Mutating a minibinder against a LexA family protein

The target is a LexA family protein from Enterobacteriaceae, possibly a single domain of it.

Target sequence: RREVSALTDARKTLAYDFFRILRAPHEYVVRNRPSTFFVRAAGLSMINAGINDGAILVVDRSLTARHGSIVVALVDGEFTVKILHTYPELLLMPSNPAYKPIRVNPESLEIWGVVTFALNQFSHVHAR

Starting binder sequence: QNNDIGYQMVALKPPEEVTPEELEMYLEVLRLMLQQGIEVPEGIMEVIKYRYGSVEEVLEAMEANFGDLSEEVIERARKVWEEFQ

Folding the sequences together gives this model.
């Protein structure tokens, strides 16, 4: 069973379940496409936006990202969570002074989804 | 490298498609939403009620995986369980 592995490999082939049907698979794939994902954050680059290390992000892949959206993006084969800036230049902005903005080439930037909630945990009884 | 995403990405999907490993993430999300007073989406409760027969089973599973629950989380869990058919 490799659903977790498929999600882990989402750097290139974003996690998406599709339904295989002997007759007309394209119709069922469109109908049942999930739009909401739970994604565990790691690191501190967004700490001032309220996203702690180990937080669970609720990500909506049906939303269009805009300037100021917190996004999950794929940059150079790696996922990151940052604030999207679309002007004056295209940047993925951290919310932590210790981290540098990521200048992105529009052709290489893939916005995977828009973060709608961050669910932080207290670590005194954190199992993971 | 600044990888800000762990390896866990779990889709919100029909209850019968959720694996035991993915169910743990659903429980964790539920607990955190209850703790923060965030309205729990119907899709999460569909999975929870498919897999558990009572709110007590849910609370026991949360405690086993994530530790002691506050009274606020317990009360909100009972309310959400009763409100969701």
């Amino acid at each position: 069973r490799r659903e977790v592995s498929a999600l882990t490999d989402a750097r290139k082939t974003l996690a998406y379940d599709f339904f295989r049907i002997l007759r007309a698979p394209h119709e069922y794939v469109v109908r049942n496409r999930p739009s909401t994902f739970f994604v565990r954050a790691a690191g501190l680059s967004m700490i001032n936006a309220g996203i702690n290390d180990g937080a669970i992000l609720v990500v909506d892949r049906s939303l269009t990202a805009r300037h100021g959206s917190i996004v999950v993006a794929l940059v150079d084969g790696e996922f990151t969570v940052k604030i999207l800036h679309t002007y004056p230049e295209l940047l993925l902005m951290p919310s932590n002074p210790a981290y540098k903005p990521i200048r992105v080439n529009p052709e290489s930037l893939e916005i995977w989804g828009v973060v709608t909630f961050a669910l932080n945990q207290f670590s005194h009884v954190h199992a993971r | 490298q600044n990888n800000d995403i762990g390896y866990q990405m779990v889709a919100l999907k029909p209850p019968e498609e959720v694996t035991p490993e993915e169910l743990e993430m659903y429980l964790e999300v539920l607990r955190l939403m209850l703790q923060q007073g965030i309205e729990v989406p119907e899709g999460i409760m569909e999975v929870i009620k498919y897999r558990y027969g009572s709110v007590e089973e849910v609370l026991e599973a949360m405690e086993a995986n994530f530790g002691d629950l506050s009274e606020e989380v317990i009360e909100r869990a009972r309310k959400v369980w009763e409100e969701f058919q």

All structures and binding effects described here are predicted by computation, and none has been measured.

Problem: With the starting binder as the template, what does Glu28Tyr do in its first helix?

Solution: Predicted affinity falls sharply. Glu28 forms a salt bridge with target Arg40, hydrogen-bonds to target Gln121 and rests against target Ile56. The mutant cannot be placed with confidence, plausibly because tyrosine adds bulk and removes the charge that complements arginine.

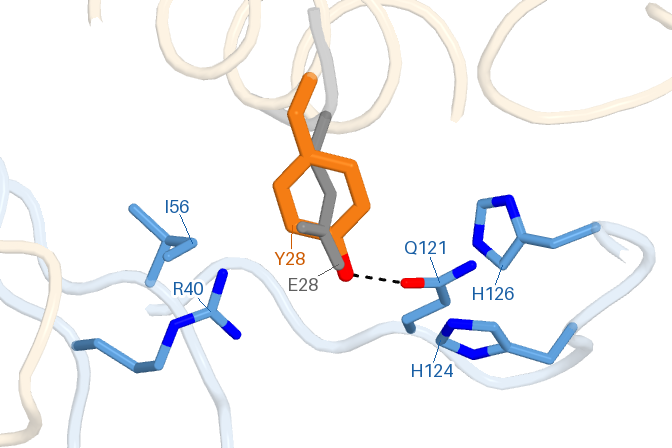
Glu28Tyr near target Arg40, Ile56 and Gln121, with the old side chain gray, the new one orange and target residues blue. In every panel, a dashed line is a polar contact in that particular model; the text goes by what most predictions agree on, which may be fewer bonds.

Problem: How does Leu12Lys, in the loop before that helix, fare?

Solution: It is strongly disfavored by the calculation, and no reliable pose emerges. Leu12 makes a backbone hydrogen bond with target Thr36 and packs against that residue and Phe38. A charged side chain probably suits this largely nonpolar spot poorly.

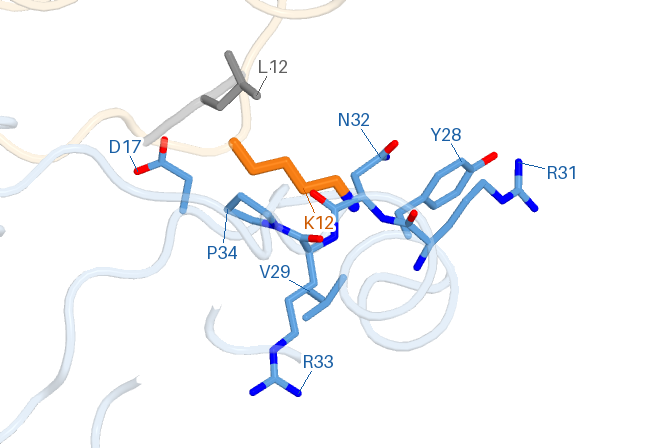
Leu12Lys with target Asp17, Arg33 and Pro34.

Problem: What happens with Gln36Leu, late in the first helix?

Solution: Predicted binding is reduced, and the mutant's placement is uncertain. Gln36 only grazes target Ala118, Leu119 and Asn120, but its amide may offer hydrogen bonding that leucine cannot.

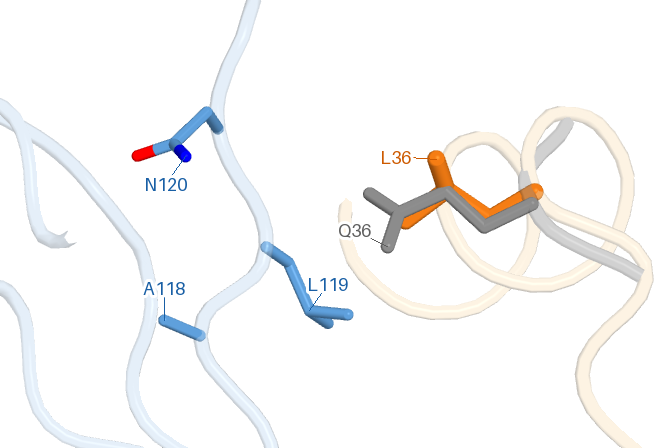
Gln36Leu beside target Ala118, Leu119 and Asn120.

Problem: What about the loop mutation Lys13Leu?

Solution: This mutant comes out far behind in the prediction, without a trustworthy pose. Lys13 has no consistent contact with the target, so the contacts do not explain the loss.

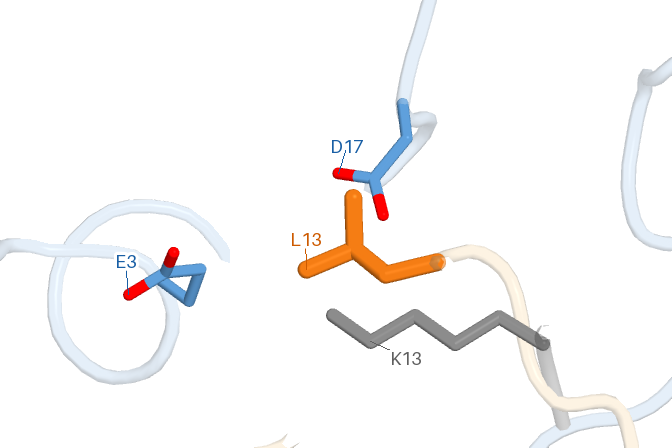
Lys13Leu with target Glu3 and Asp17.

Problem: How does Tyr26Trp in the first helix compare with the template?

Solution: Predicted affinity drops steeply. Tyr26 lies against target Phe38, while the tryptophan mutant finds no dependable binding position. The larger ring may not fit among the other binder residues gathered around that phenylalanine.

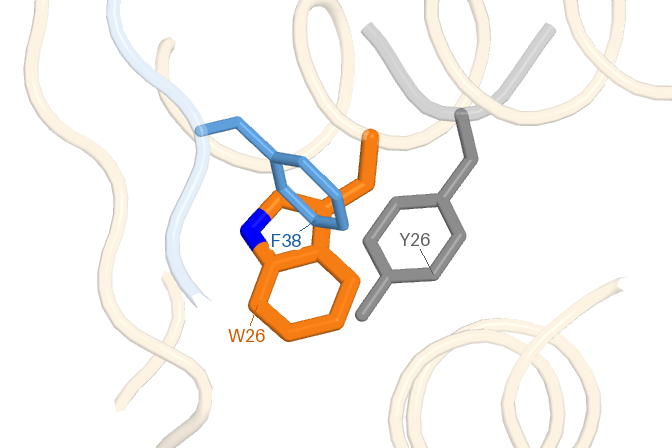
Tyr26Trp next to target Phe38.

Problem: What follows from Val29Pro in the same helix?

Solution: The calculation heavily disfavors it and leaves the pose unresolved. Val29 sits on a hydrophobic patch of target Phe38, Ile56 and Leu119. Proline lacks the backbone NH needed within a helix, so it probably distorts this binding surface.

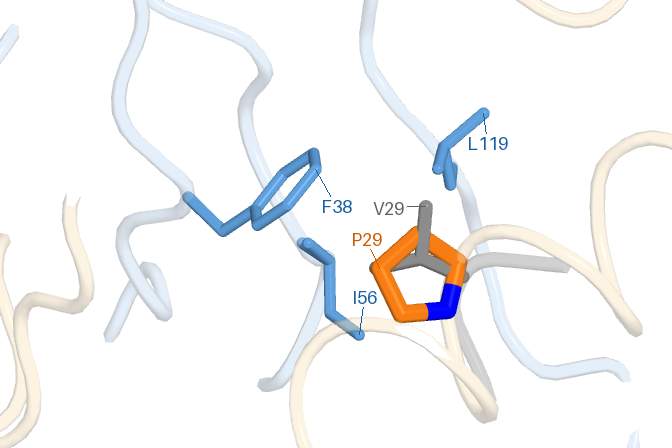
Val29Pro with target Phe38, Ile56 and Leu119.

Problem: How does Ile5Leu/Met33Arg, spanning the binder's strand and first helix, turn out?

Solution: Predicted binding is greatly reduced, with no convincing pose. Ile5 nestles among target Val39, Val72, Phe79 and Val81, and Met33 touches target Leu119. Altered branching at the first site or a charge at the second could spoil nonpolar packing, but their effects cannot be separated.

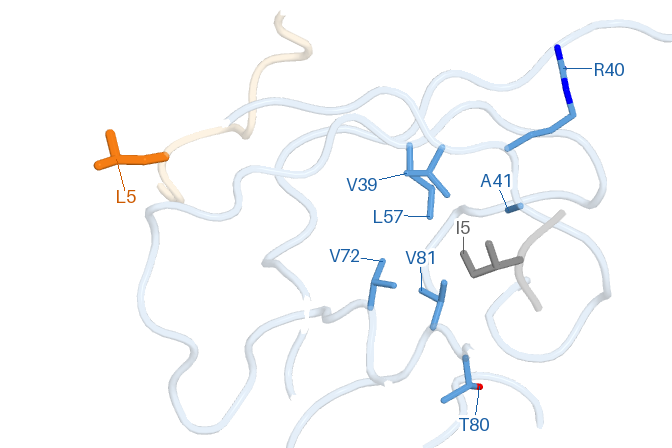
Ile5Leu with target Val39, Val72 and Val81.

Problem: What does Lys13Asn/Glu22Gln do in the loop and first helix?

Solution: The pair lands far behind in the prediction and cannot be reliably positioned. Neither original residue holds a steady target contact. Both replacements of Lys13 remove a positive charge, which may matter, though Glu22Gln could also be responsible here.

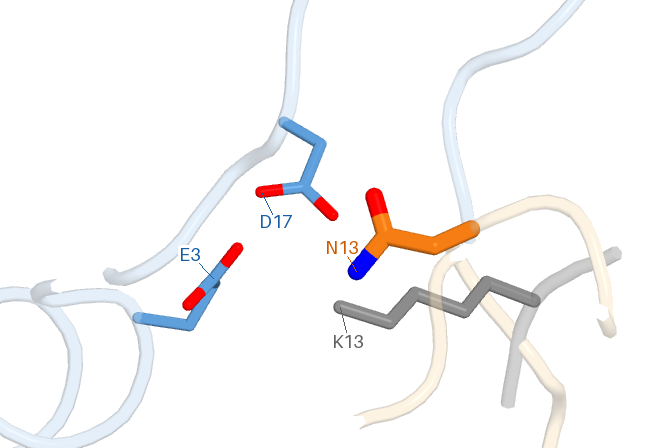
Lys13Asn with target Glu3 and Asp17.

Problem: What is the effect of Gln1Asn at the binder's N terminus?

Solution: Predicted affinity rises, and this mutant becomes the template. Gln1 brushes target Glu78, whereas the shorter Asn1 makes no lasting contact. The pose shifts, and binder Gln8 stops packing against target Arg40. These changes give no clear reason for the gain.

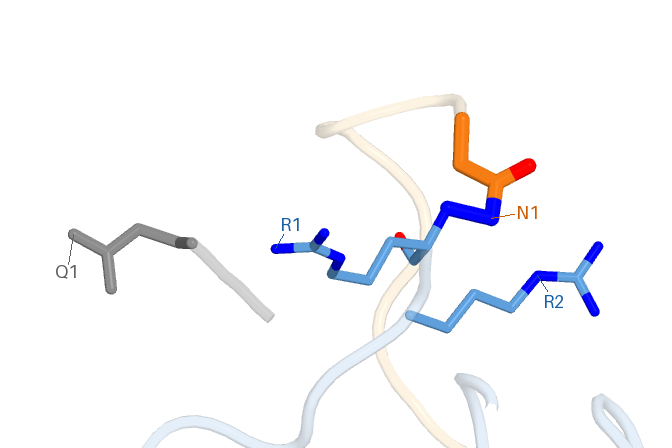
Gln1Asn with target Arg1 and Arg2.

Problem: How does Gly6Val/Ile44Met, in the strand and second helix, perform?

Solution: Predicted binding is improved, and both mutations carry forward. In the shifted pose Gly6 has no stable target contact, while Val6 packs against target Phe79. Met44 touches target Phe38 more lightly than Ile44 does. Valine's hydrophobic, strand-friendly side chain may help, but neither mutation is tested alone.

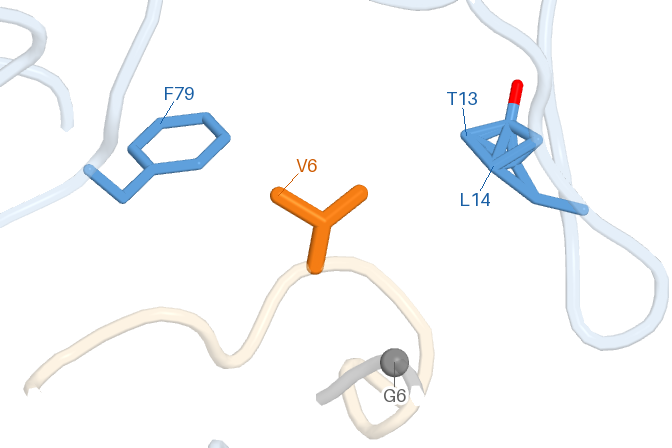
Gly6Val with target Thr13, Leu14 and Phe79.

Problem: What does Gln36His do to this template?

Solution: Predicted affinity falls a long way. His36 packs against target Phe122, in place of glutamine's light touch on target Ala118, Leu119 and Asn120, and binder Val6 gains a backbone hydrogen bond with target Phe79. Those gains do not account for the result. Since leucine also loses here, glutamine's flexible amide may be what suits the site.

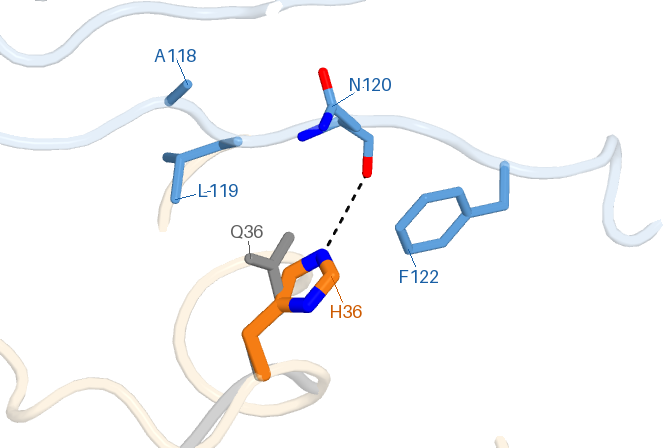
Gln36His near target Leu119, Asn120 and Phe122.

Problem: What comes of Ile5Gly/Val6Trp in the strand?

Solution: The calculation strongly disfavors the pair. Ile5 now only skims target Arg40, Ala41 and Ala42, and Gly5 makes a backbone hydrogen bond with the last of these. Trp6 keeps valine's contact with target Phe79 and adds Val39, while binder Met25 gains packing on target Arg40. Glycine may loosen the strand, or tryptophan may crowd it, but the cause remains open.

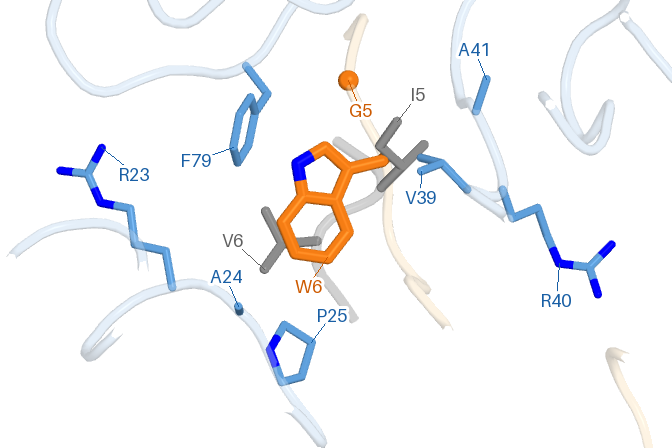
Ile5Gly/Val6Trp with target Val39, Arg40, Ala41 and Phe79.

Problem: And Met9Pro, in the loop just after the strand?

Solution: Predicted affinity climbs sharply, making this the new template. Met9 contacts target Val39, Phe79 and Trp112, of which Pro9 keeps only Trp112. Meanwhile, binder Asp4 gains packing on target Val81, and binder Val6 reaches target Val72 and forms a backbone hydrogen bond with target Phe79. The compact, rigid proline may steady the loop and let the strand settle in.

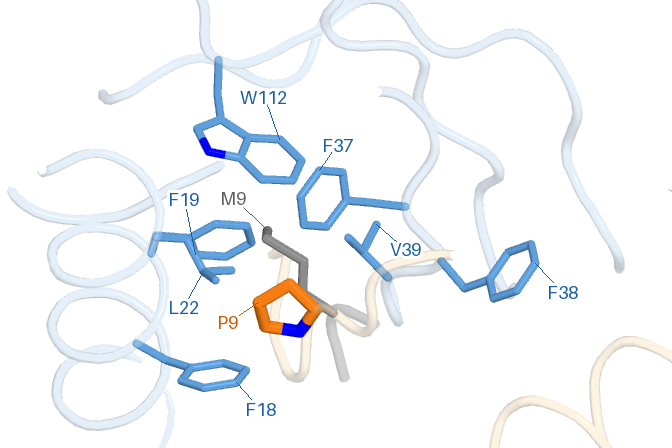
Met9Pro with target Phe37, Val39 and Trp112.

Problem: How does Tyr7Gln/Val58Ala, in the strand and third helix, compare?

Solution: It comes out behind in the prediction. Tyr7 packs against target Arg40 and hydrogen-bonds to it backbone to backbone, whereas Gln7 hardly reaches it. Binder Asp4 takes over Ile5's backbone bond to target Ala42 but loses target Gly43 and Leu44, and binder Pro9 picks up target Phe37 and Val39. Losing the ring may unsettle the strand, although Val58Ala, with no steady target contact before or after, could affect the fold.

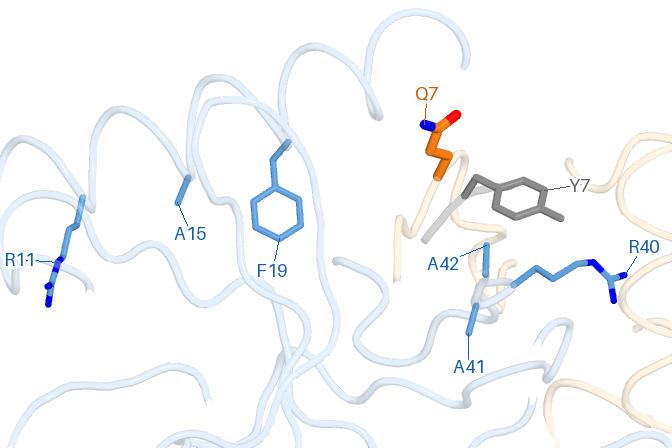
Tyr7Gln beside target Arg40, Ala41 and Ala42.

Problem: What results from Met25Trp in the first helix?

Solution: Predicted binding is much reduced. Trp25 retains methionine's contacts with target Phe38, Arg40 and Ile56 and adds Val39. However, binder Gln8 loses its regained packing on target Arg40, and binder Val29 leaves target Leu119. The bulky ring seems to displace its neighbors.

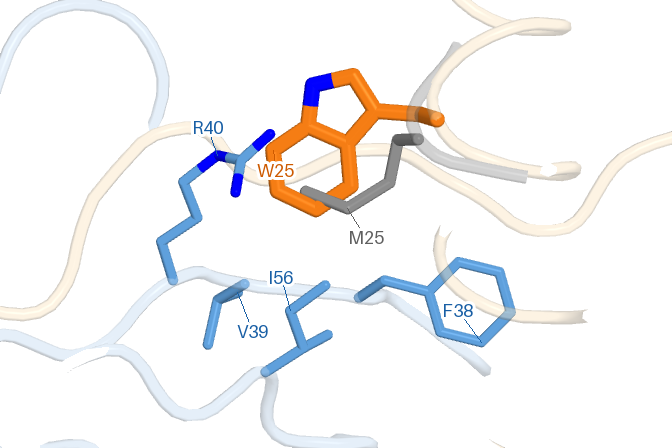
Met25Trp with target Phe38, Val39, Arg40 and Ile56.

Problem: What does Leu12Tyr do in the loop before the first helix?

Solution: Predicted affinity drops heavily, and no credible pose replaces the one in which Leu12 lies against target Thr36 and Phe38. Together with the lysine result, this suggests that the site prefers a medium-sized nonpolar side chain.

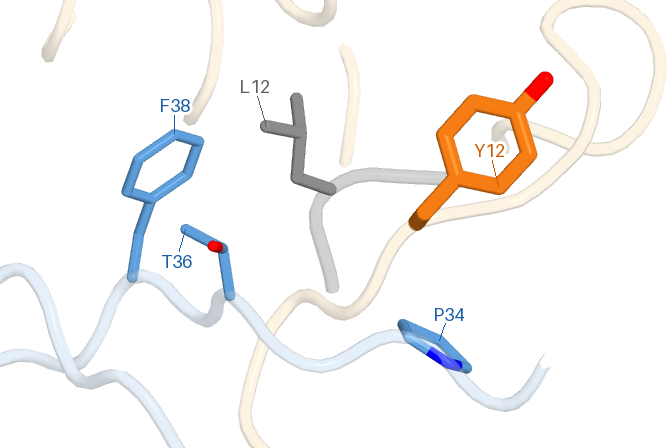
Leu12Tyr with target Pro34, Thr36 and Phe38.

The best design overall carries Gln1Asn/Gly6Val/Met9Pro/Ile44Met. It comes out far ahead of the starting binder in the prediction, with a confidently modelled interface.

Final binder sequence: NNNDIVYQPVALKPPEEVTPEELEMYLEVLRLMLQQGIEVPEGMMEVIKYRYGSVEEVLEAMEANFGDLSEEVIERARKVWEEFQ

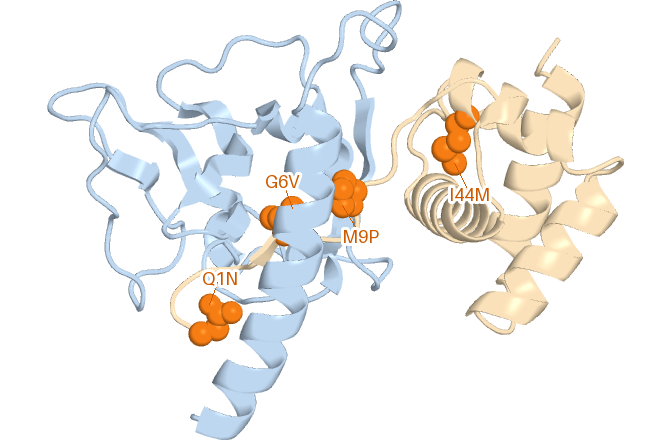
The final complex, with the target pale blue, the binder pale orange and side chains that differ from the start as orange spheres.

The predictions favor a binder whose strand and following loop make backbone hydrogen bonds with target Thr36, Phe38, Arg40, Ala42 and Phe79. Along that stretch, the best design has a polar Asp4 bonding to target Ser45, a compact hydrophobic Val6 among target Val39, Val72, Phe79 and Val81, and an aromatic Tyr7 against target Arg40. A rigid Pro9 meets target Trp112, and an aliphatic Leu12 meets target Phe38.

On the binder's first helix, the calculation favors keeping nonpolar Met25, Val29, Leu32 and Met33 over target Phe38, Ile56 and Leu119. Polar residues border this patch: acidic Glu28 pairs with target Arg40 and Gln121, and Gln36 hydrogen-bonds to the backbone of target Asn120.

The predictions argue against larger aromatic residues at binder positions 12, 25, 26 and 28, lysine at 12, proline at 29, and replacing Lys13 or Gln36. They also show that added contacts alone need not raise predicted affinity, which seems to depend more on side chains that leave their neighbors well seated.